The target is excisionase: MAQVIFNEEWVVEERLTARTGLDNRQIEKYRQGCWIEGVHFKRVSPSGEKTLRGITWYNYPKINQMIQDA

We start from this antibody Fv, with each chain numbered sequentially: VH: QVQLVQSGAEVKKPGSSVKVSCKASGGTLEFSAVSWVRQAPGQGLEYLGYIFVDADTTNYNEKFKGRVTITADKSTSTAYMELSSLRSEDTAVYYCARKNLGARSPNYNTMVWGQGTMVTVSS VL: DVVMTQSPLSLPVTLGQPASISCRSSQSLVDQFGVTNLNWFQQRPGQSPRRLIYKASNRASGVPDRFSGSGSGTDFTLKISRVEAEDVGVYYCMQKRGFPRTFGQGTKLEIK

In silico complex, binder last:
């Protein structure tokens, strides 16, 4: 089935920064206090490494909607 | 729930500036967008602009760009709107409005308005 | 600027009767994510505005269910199923699709 215009687009922090203008500290503050894991962001762990932290991915359409709702 | 308390009425001369404050009471402005809207006597509503408080990012109505500055001070939970080069046409009640962007908050997506601040510009 | 046109501008209504307010935008208010960026506000005499409806049809918290919003694209309607005395005031639509955000001229609702 073709995706509707509500398509999810998961991006890493650098791409989120480029699209929104939010810097790393602001993103961290929103992630810790404002955004919902599983909705606005998720962590994806690299396979095979016990000591590596997962990479955080951001749902750009959901975050952009928050900005537009301002 | 946050309440917004605005500064008192002001009478200004043309060419001067005014700075209206909008203080959050019973909470903070963290994870907020604060908008400024005005209403000339007997007229409709006109949008001035907004600030994302945490990002310190502003957007201004181009009609007022160059004359309006919107700021926020998180330590005092106060947003400000400053309008310069005042004209008689700027006589209006100025409102602030806060949108709660905190998706984890039970008050998420709620909108609260200040009581309004009358600014009168006259010779 | 996106132009918002309301009709009627004056709306006398008998208590207990329905009321309907129209709002038309000069451009579609549907964004790239399929969201309709249209709000309705109520301003009672001597009071600050109050958001009634967001995203064309979603009732804001604390707004009675006699208020409903509908429409998409460029044509929108606010309905009050049974007008009560406290509904007196001016009603504004506002678009958030384009910048700057713009309001309609207002519709003054009065009890006749």
């Amino acid at each position: 089935m073709a995706q509707v215009i509500f398509n999810e687009e998961w991006v890493v922090e650098e791409r989120l920064t480029a699209r929104t203008g939010l810097d790393n500290r602001q993103i961290e503050k929103y992630r810790q206090g404002c955004w919902i894991e599983g909705v606005h962001f998720k962590r994806v762990s690299p396979s095979g490494e016990k000591t590596l932290r997962g990479i955080t991915w951001y749902n750009y359409p959901k975050i952009n909607q928050m900005i537009q709702d301002a | 729930q946050v309440q917004l308390v605005q500064s008192g009425a002001e009478v200004k001369k043309p060419g001067s500036s005014v700075k209206v404050s909008c203080k959050a009471s019973g909470g903070t402005l963290e994870f907020s967008a604060v908008s400024w809207v005005r209403q000339a006597p007997g007229q409709g509503l006109e949008y001035l602009g907004y600030i994302f408080v945490d990002a310190d990012t502003t957007n201004y109505n181009e009609k007022f760009k160059g004359r309006v500055t919107i700021t926020a001070d998180k330590s005092t939970s106060t947003a400000y709107m400053e309008l310069s080069s005042l004209r008689s046409e700027d006589t209006a009640v100025y409102y602030c409005a806060r949108k709660n962007l905190g998706a984890r908050s039970p008050n998420y997506n709620t909108m609260v308005w200040g009581q309004g601040t009358m600014v009168t510009v006259s010779s | 600027d996106v132009v918002m046109t309301q009709s009627p501008l004056s709306l006398p209504v008998t208590l207990g009767q329905p009321a309907s307010i129209s709002c038309r935008s000069s451009q579609s208010l549907v964004d790239q994510f399929g969201v309709t960026n249209l709000n309705w506000f109520q301003q009672r005499p001597g009071q600050s505005p109050r958001r009634l409806i967001y995203k064309a049809s979603n009732r804001a918290s604390g707004v009675p269910d006699r208020f409903s919003g509908s429409g998409s694209g460029t044509d929108f309607t606010l309905k009050i199923s049974r007008v009560e005395a406290e509904d007196v005031g001016v009603y504004y639509c506002m678009q958030k699709r384009g910048f700057p955000r713009t309001f309609g001229q207002g519709t003054k609702l009065e009890i006749k």

All the structures and binding outcomes here are computational estimates, and none has been measured.

## Mutant 1: heavy 54 and 102

We begin with D to W at heavy position 54 and G to L at heavy position 102. This is a poorer predicted binder, so the starting design remains the running best. There, heavy D54 in CDR-H2 rests against target K29 and Y30, while heavy G102 in CDR-H3 grazes target C34. The mutant cannot be placed reliably, so crowding by the larger side chains is only a guess.

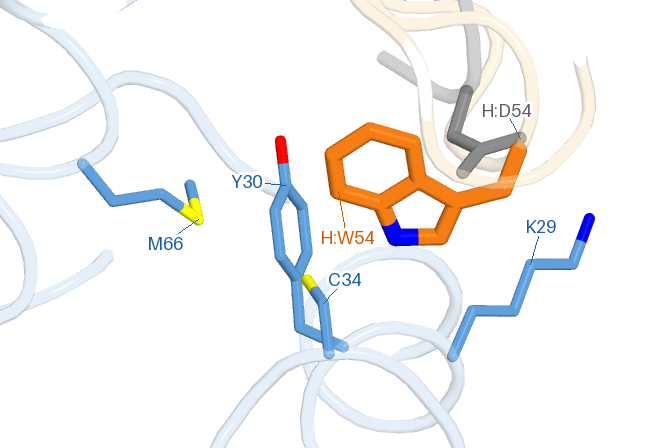
D to W at heavy position 54 near target K29, Y30 and C34, with the old side chain gray, the new one orange and target residues blue. These views use one predicted model apiece and draw its polar contacts as dashes; the description keeps to bonds found in a majority of the models.

## Mutant 2: light 37

Next comes N to W at light position 37, in CDR-L1. It is predicted to bind more tightly and becomes the running best. The asparagine only brushes target Q65, whereas the tryptophan lies across Q65, Q68 and D69, its broad ring probably covering more of that helix. Heavy K99 and light K96 also gain salt bridges to target D69.

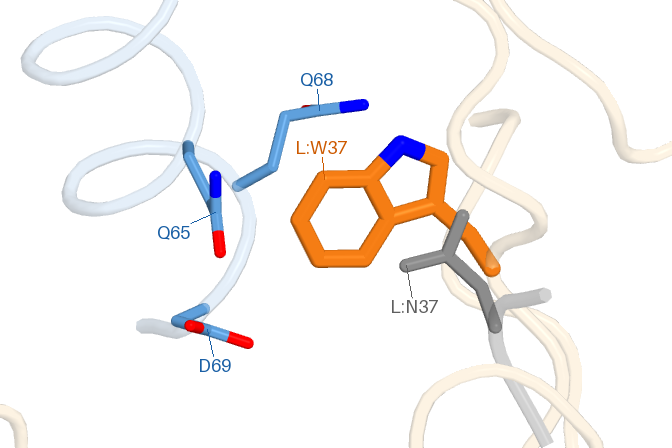
N to W at light position 37, with target Q65, Q68 and D69.

## Mutant 3: heavy 35 and 102

Now take S to F at heavy position 35 with G to F at heavy position 102. The pair is expected to hurt badly, and we leave it behind. Beforehand, heavy S35 in CDR-H1 has no stable contact with the target, and heavy G102 hardly reaches target C34. Afterward, no dependable arrangement emerges. There may be too little room for a ring at either site.

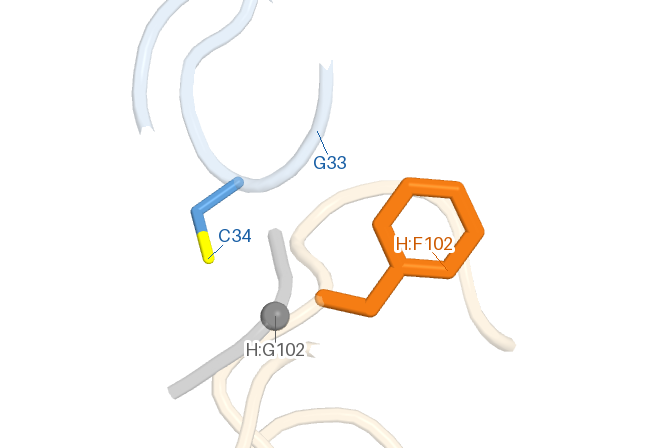
G to F at heavy position 102, beside target G33 and C34.

## Mutant 4: heavy 54 and 102

Here we have D to A at heavy position 54 and G to N at heavy position 102. The result is a far better predicted binder, and both replacements join the running best. Heavy 54 gives up the salt bridge it now has with target K29 and settles against Y30. Heavy N102 makes fuller contact with target C34, and heavy A103 gains a backbone hydrogen bond to that same residue. A closer fit may outweigh the lost charge pair, though we cannot divide the credit.

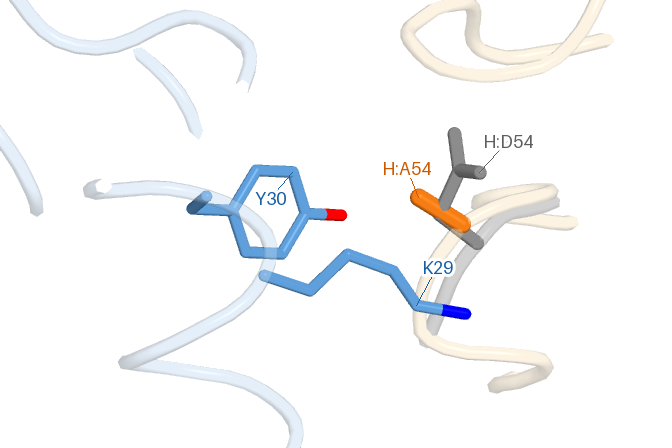
D to A at heavy position 54, with target K29 and Y30.

## Mutant 5: heavy 102

What about N to I at heavy position 102? Predicted binding is much weaker, so asparagine stays. Both side chains lean on target C34, but the surrounding loop adjusts. Heavy R104 loses its hydrogen bond to the backbone of target R31 while picking up I36, and heavy L101 leaves target D69. A branched, nonpolar side chain may distort CDR-H3 here.

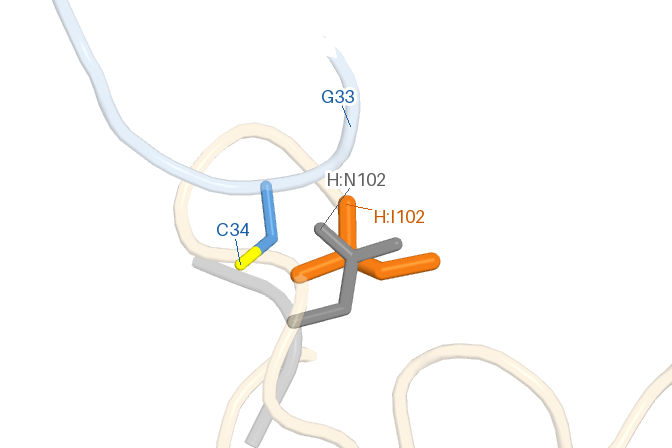
N to I at heavy position 102, next to target G33 and C34.

## Mutant 6: heavy 57

In CDR-H2, we try T to I at heavy position 57. Predicted binding is essentially unchanged, and the running best keeps threonine. Isoleucine turns a glancing contact with target Q26 into a fuller one, but extra nonpolar surface against this polar residue seems to offer little.

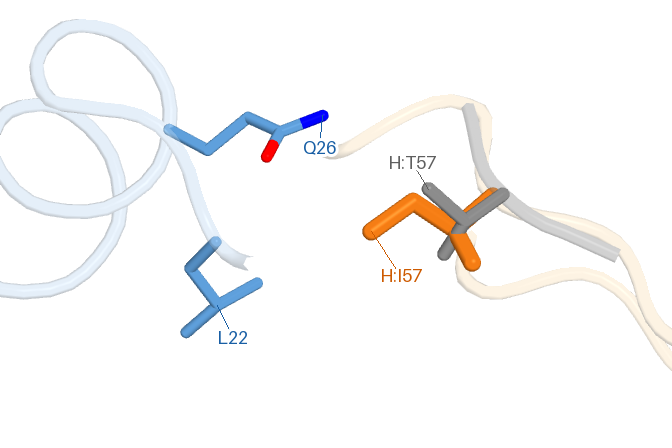
T to I at heavy position 57, with target L22 and Q26.

## Mutant 7: heavy 99

This replacement is K to L at heavy position 99, in CDR-H3. It is expected neither to help nor to hurt, so the running best stands. Lysine forms a salt bridge with target D69 and a hydrogen bond to its backbone. Leucine simply rests against that residue, while light V35 gains contact with target Q65. The new packing may roughly repay the lost polar bonds.

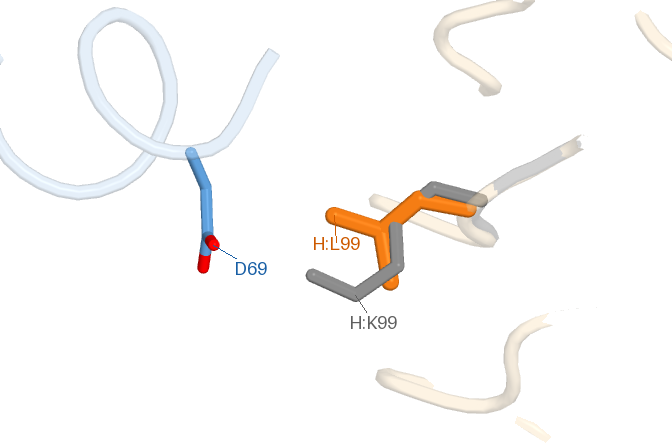
K to L at heavy position 99, beside target D69.

## Mutant 8: heavy 54 and light 98

Consider A to M at heavy position 54 together with G to D at light position 98. This mutant is a much poorer predicted binder, and we keep neither replacement. Heavy 54 switches from target Y30 to K29, and heavy F31 loses contact with both, perhaps displaced by the longer side chain. In CDR-L3, the glycine skims target Q68, while the aspartate finds no lasting partner. Either replacement could be responsible.

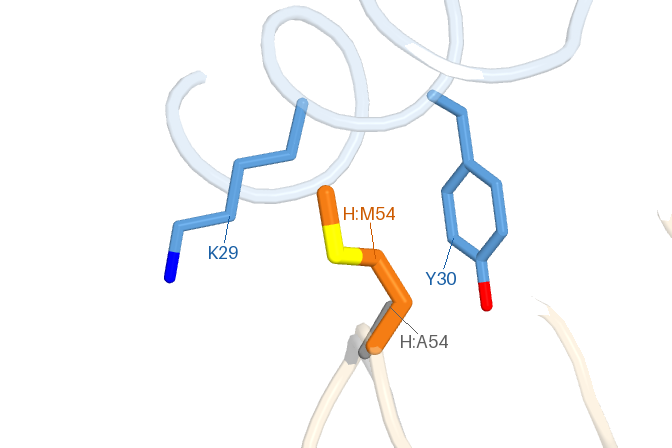
A to M at heavy position 54, with target K29 and Y30.

## Mutant 9: heavy 52

With F to M at heavy position 52, in CDR-H2, we get an equally good predicted binder, and the running best is unchanged. Methionine covers target I67 and A70 as the ring does, suggesting that a flexible hydrophobic side chain suffices. Heavy A55 gains a backbone hydrogen bond to target Y30, while light K55 loses its hydrogen bond to target Q65.

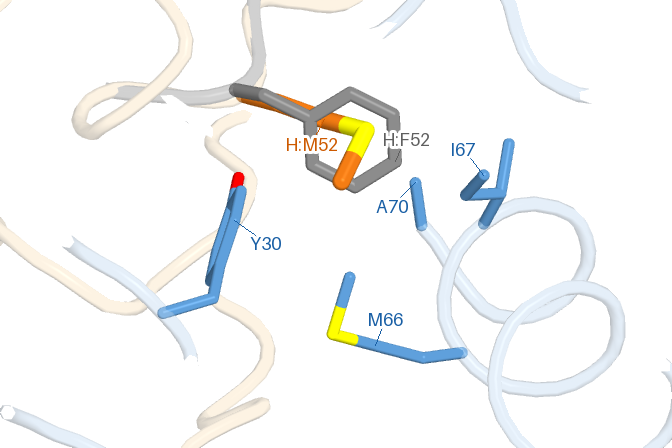
F to M at heavy position 52, among target Y30, M66, I67 and A70.

## Mutant 10: heavy 54 and light 37

Next we pair A to S at heavy position 54 with W to Y at light position 37. The mutant is predicted to bind far more weakly and is set aside. Serine loses alanine's contact with target Y30 and scarcely meets K29. Tyrosine retains target Q68 but lacks tryptophan's hold on Q65 and D69, and heavy K99 loses its salt bridge to target D69. Thinner packing at either site could account for the drop.

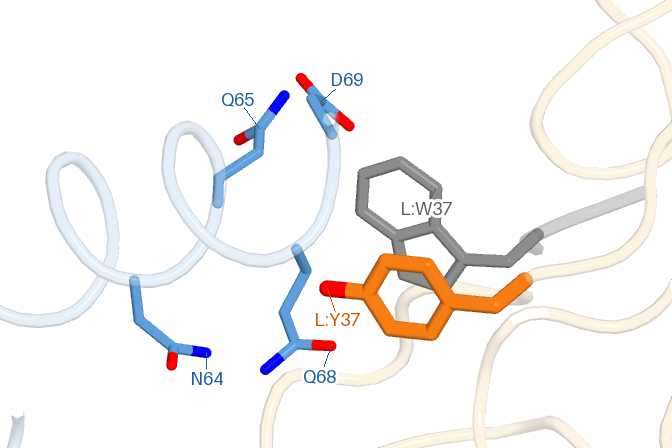
W to Y at light position 37, with target N64, Q65, Q68 and D69.

## Mutant 11: heavy 102

Now we make N to L at heavy position 102. This is expected to hurt, and we retain asparagine. Where asparagine sits against target C34, leucine bonds to that residue through the backbone and reaches over to K29 and Y30. The whole antibody shifts, taking heavy F31 off target G33 and C34 and heavy F52 off target A70. New contacts around target R25 and Q26 apparently fail to compensate.

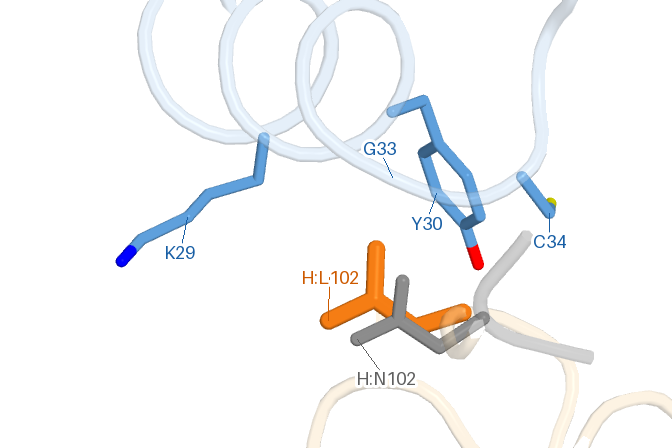
N to L at heavy position 102 near target K29, Y30, G33 and C34, with the old binder superimposed on the new pose.

## Mutant 12: heavy 31 and 101

This mutant carries F to W at heavy position 31 and L to V at heavy position 101. It is a poorer predicted binder, so neither goes forward. In CDR-H1, tryptophan meets the same target residues as phenylalanine: K29, Y30, G33 and C34. In CDR-H3, valine gives up leucine's contacts with target M66 and D69 and only grazes C34. Shorter reach is a plausible cause, but heavy A54 also loses target Y30, and the larger ring may contribute.

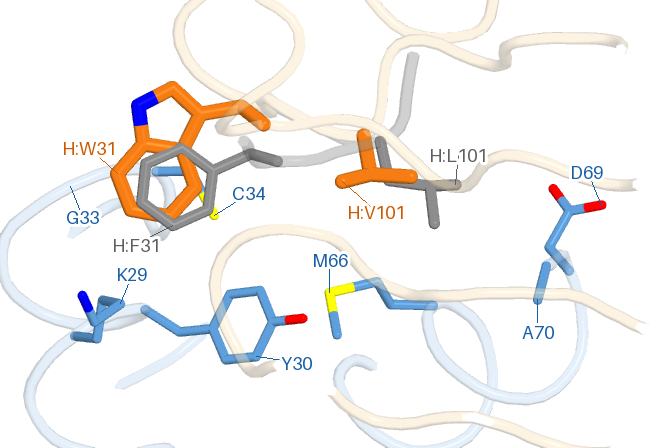
F to W at heavy position 31 and L to V at heavy position 101, with target residues including Y30, C34, M66 and D69.

## Mutant 13: heavy 99 and light 32

Here K to L at heavy position 99 comes with Q to I at light position 32. Predicted binding holds level, and the running best stays put. Leucine again trades polar bonds to target D69 for packing. Light 32, in CDR-L1, exchanges faint contacts with target F6 and Y60 for an equally faint one with I5, which suggests a peripheral role.

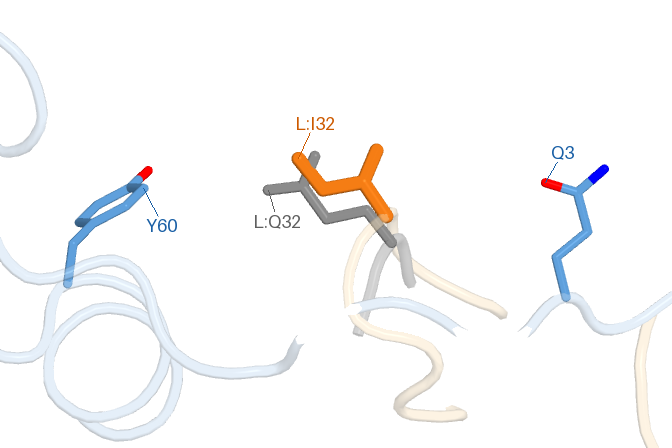
Q to I at light position 32, with target Q3 and Y60.

## Mutant 14: heavy 31 and 52

Take F to T at heavy position 31 and F to Y at heavy position 52. Together they are expected to hurt considerably, and both are dropped. Threonine keeps target G33 and C34 but no longer spans to K29 and Y30. Tyrosine leaves target I67 and A70 for Y30 and C34, and heavy L101 loses target M66. The hydrophobic core of the interface appears to rearrange, though we cannot say which replacement drives it.

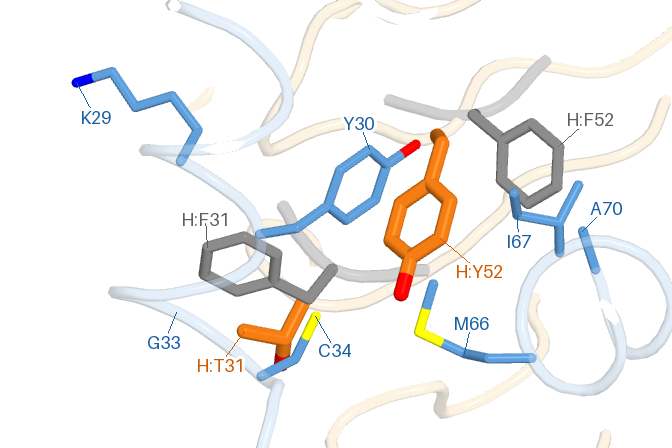
F to T at heavy position 31 and F to Y at heavy position 52, with target residues including K29, Y30, C34, I67 and A70.

## Mutant 15: heavy 31 and light 33

This time F to T at heavy position 31 accompanies F to W at light position 33. We get a far poorer predicted binder and keep the running best. Light 33 touches target Y60, P61 and N64 with either ring. Heavy T31 again falls short of target K29 and Y30, and heavy A54 and L101 lose contacts too. The repeated pattern points toward the missing heavy-chain ring, although no mutant tests that replacement alone.

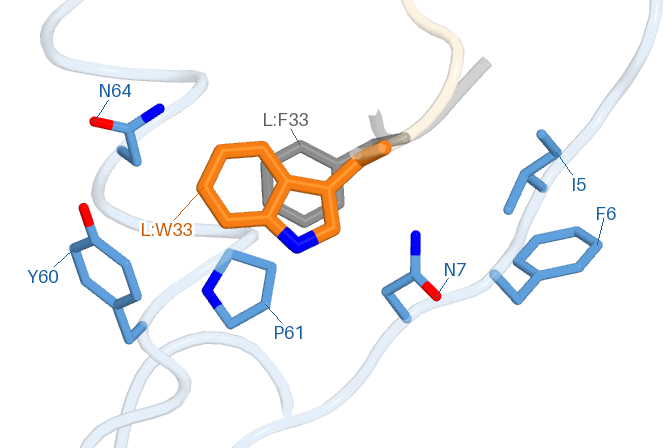
F to W at light position 33, with target residues including Y60, P61 and N64.

## Mutant 16: heavy 52 and 99

Now we combine F to M at heavy position 52 and K to L at heavy position 99. This mutant is predicted to bind more tightly and takes over as the running best. Methionine preserves the contacts with target I67 and A70, and leucine rests on target D69 in place of lysine's polar bonds. Heavy A55 gains its backbone hydrogen bond to target Y30 and light V35 reaches target Q65, though heavy L101 leaves target D69. Each replacement is neutral alone, so small benefits may be adding up.

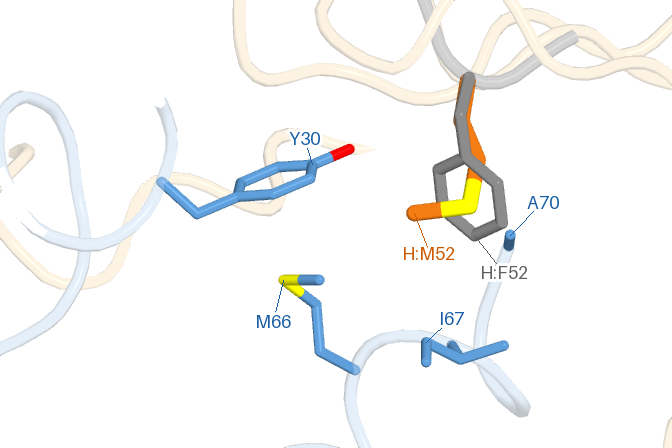
F to M at heavy position 52, with target Y30, M66, I67 and A70.

## Mutant 17: light 31 and 33

In CDR-L1, we try D to S at light position 31 and F to Y at light position 33. Predicted binding is about the same, so neither is adopted. Serine loses aspartate's slight contact with target N64. Tyrosine keeps target Y60, P61 and N64 and adds F6, while light K55 loses its hydrogen bond to target Q65. The gains and losses may cancel.

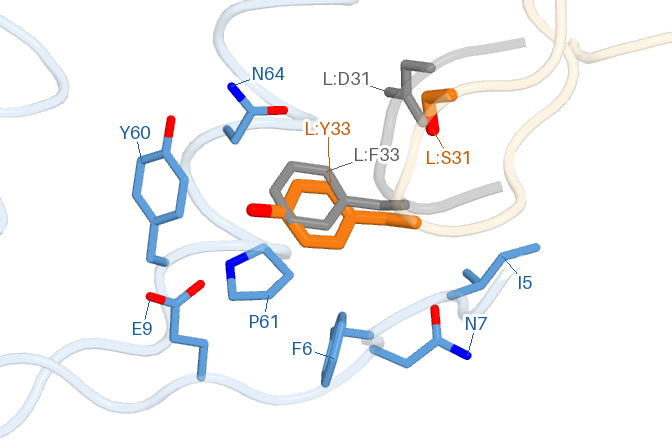
D to S at light position 31 and F to Y at light position 33, with target residues including F6, Y60, P61 and N64.

## What this target wants

The best design overall is mutant 16, a far better predicted binder than the start. It carries light W37 and heavy M52, A54, L99 and N102.

Here is its sequence: VH: QVQLVQSGAEVKKPGSSVKVSCKASGGTLEFSAVSWVRQAPGQGLEYLGYIMVAADTTNYNEKFKGRVTITADKSTSTAYMELSSLRSEDTAVYYCARLNLNARSPNYNTMVWGQGTMVTVSS VL: DVVMTQSPLSLPVTLGQPASISCRSSQSLVDQFGVTWLNWFQQRPGQSPRRLIYKASNRASGVPDRFSGSGSGTDFTLKISRVEAEDVGVYYCMQKRGFPRTFGQGTKLEIK

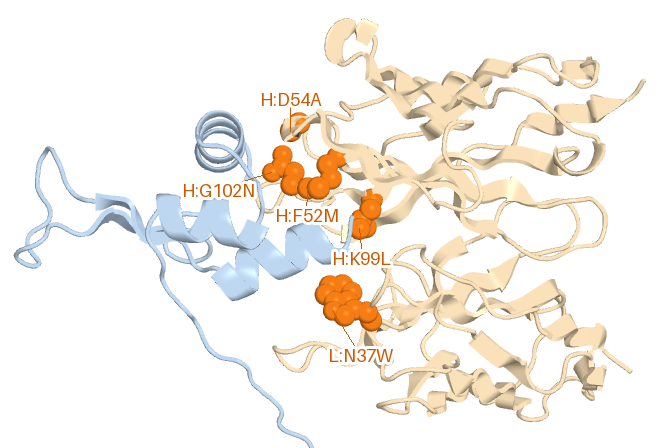
The final complex, with the target pale blue, the binder pale orange and side chains that differ from the start as orange spheres.

Around target K29 to C34, the predictions favor phenylalanine at heavy 31, a small alanine at heavy 54 and a compact, polar asparagine at heavy 102. Beside these, heavy A103 and R104 form hydrogen bonds to the target backbone.

Along target Q65 to A70, they favor broad packing: tryptophan at light 37, leucine at heavy 101, and methionine at heavy 52 together with leucine at heavy 99. Light K96 and R101 supply polar bonds in the model, though neither is varied. Heavy 57 and light 31 to 33 appear more tolerant.

The predictions argue against bulky hydrophobic residues at heavy 102. Less certainly, because the evidence comes from paired replacements, they also discourage large or polar residues at heavy 54 and smaller side chains at heavy 31, heavy 101 or light 37.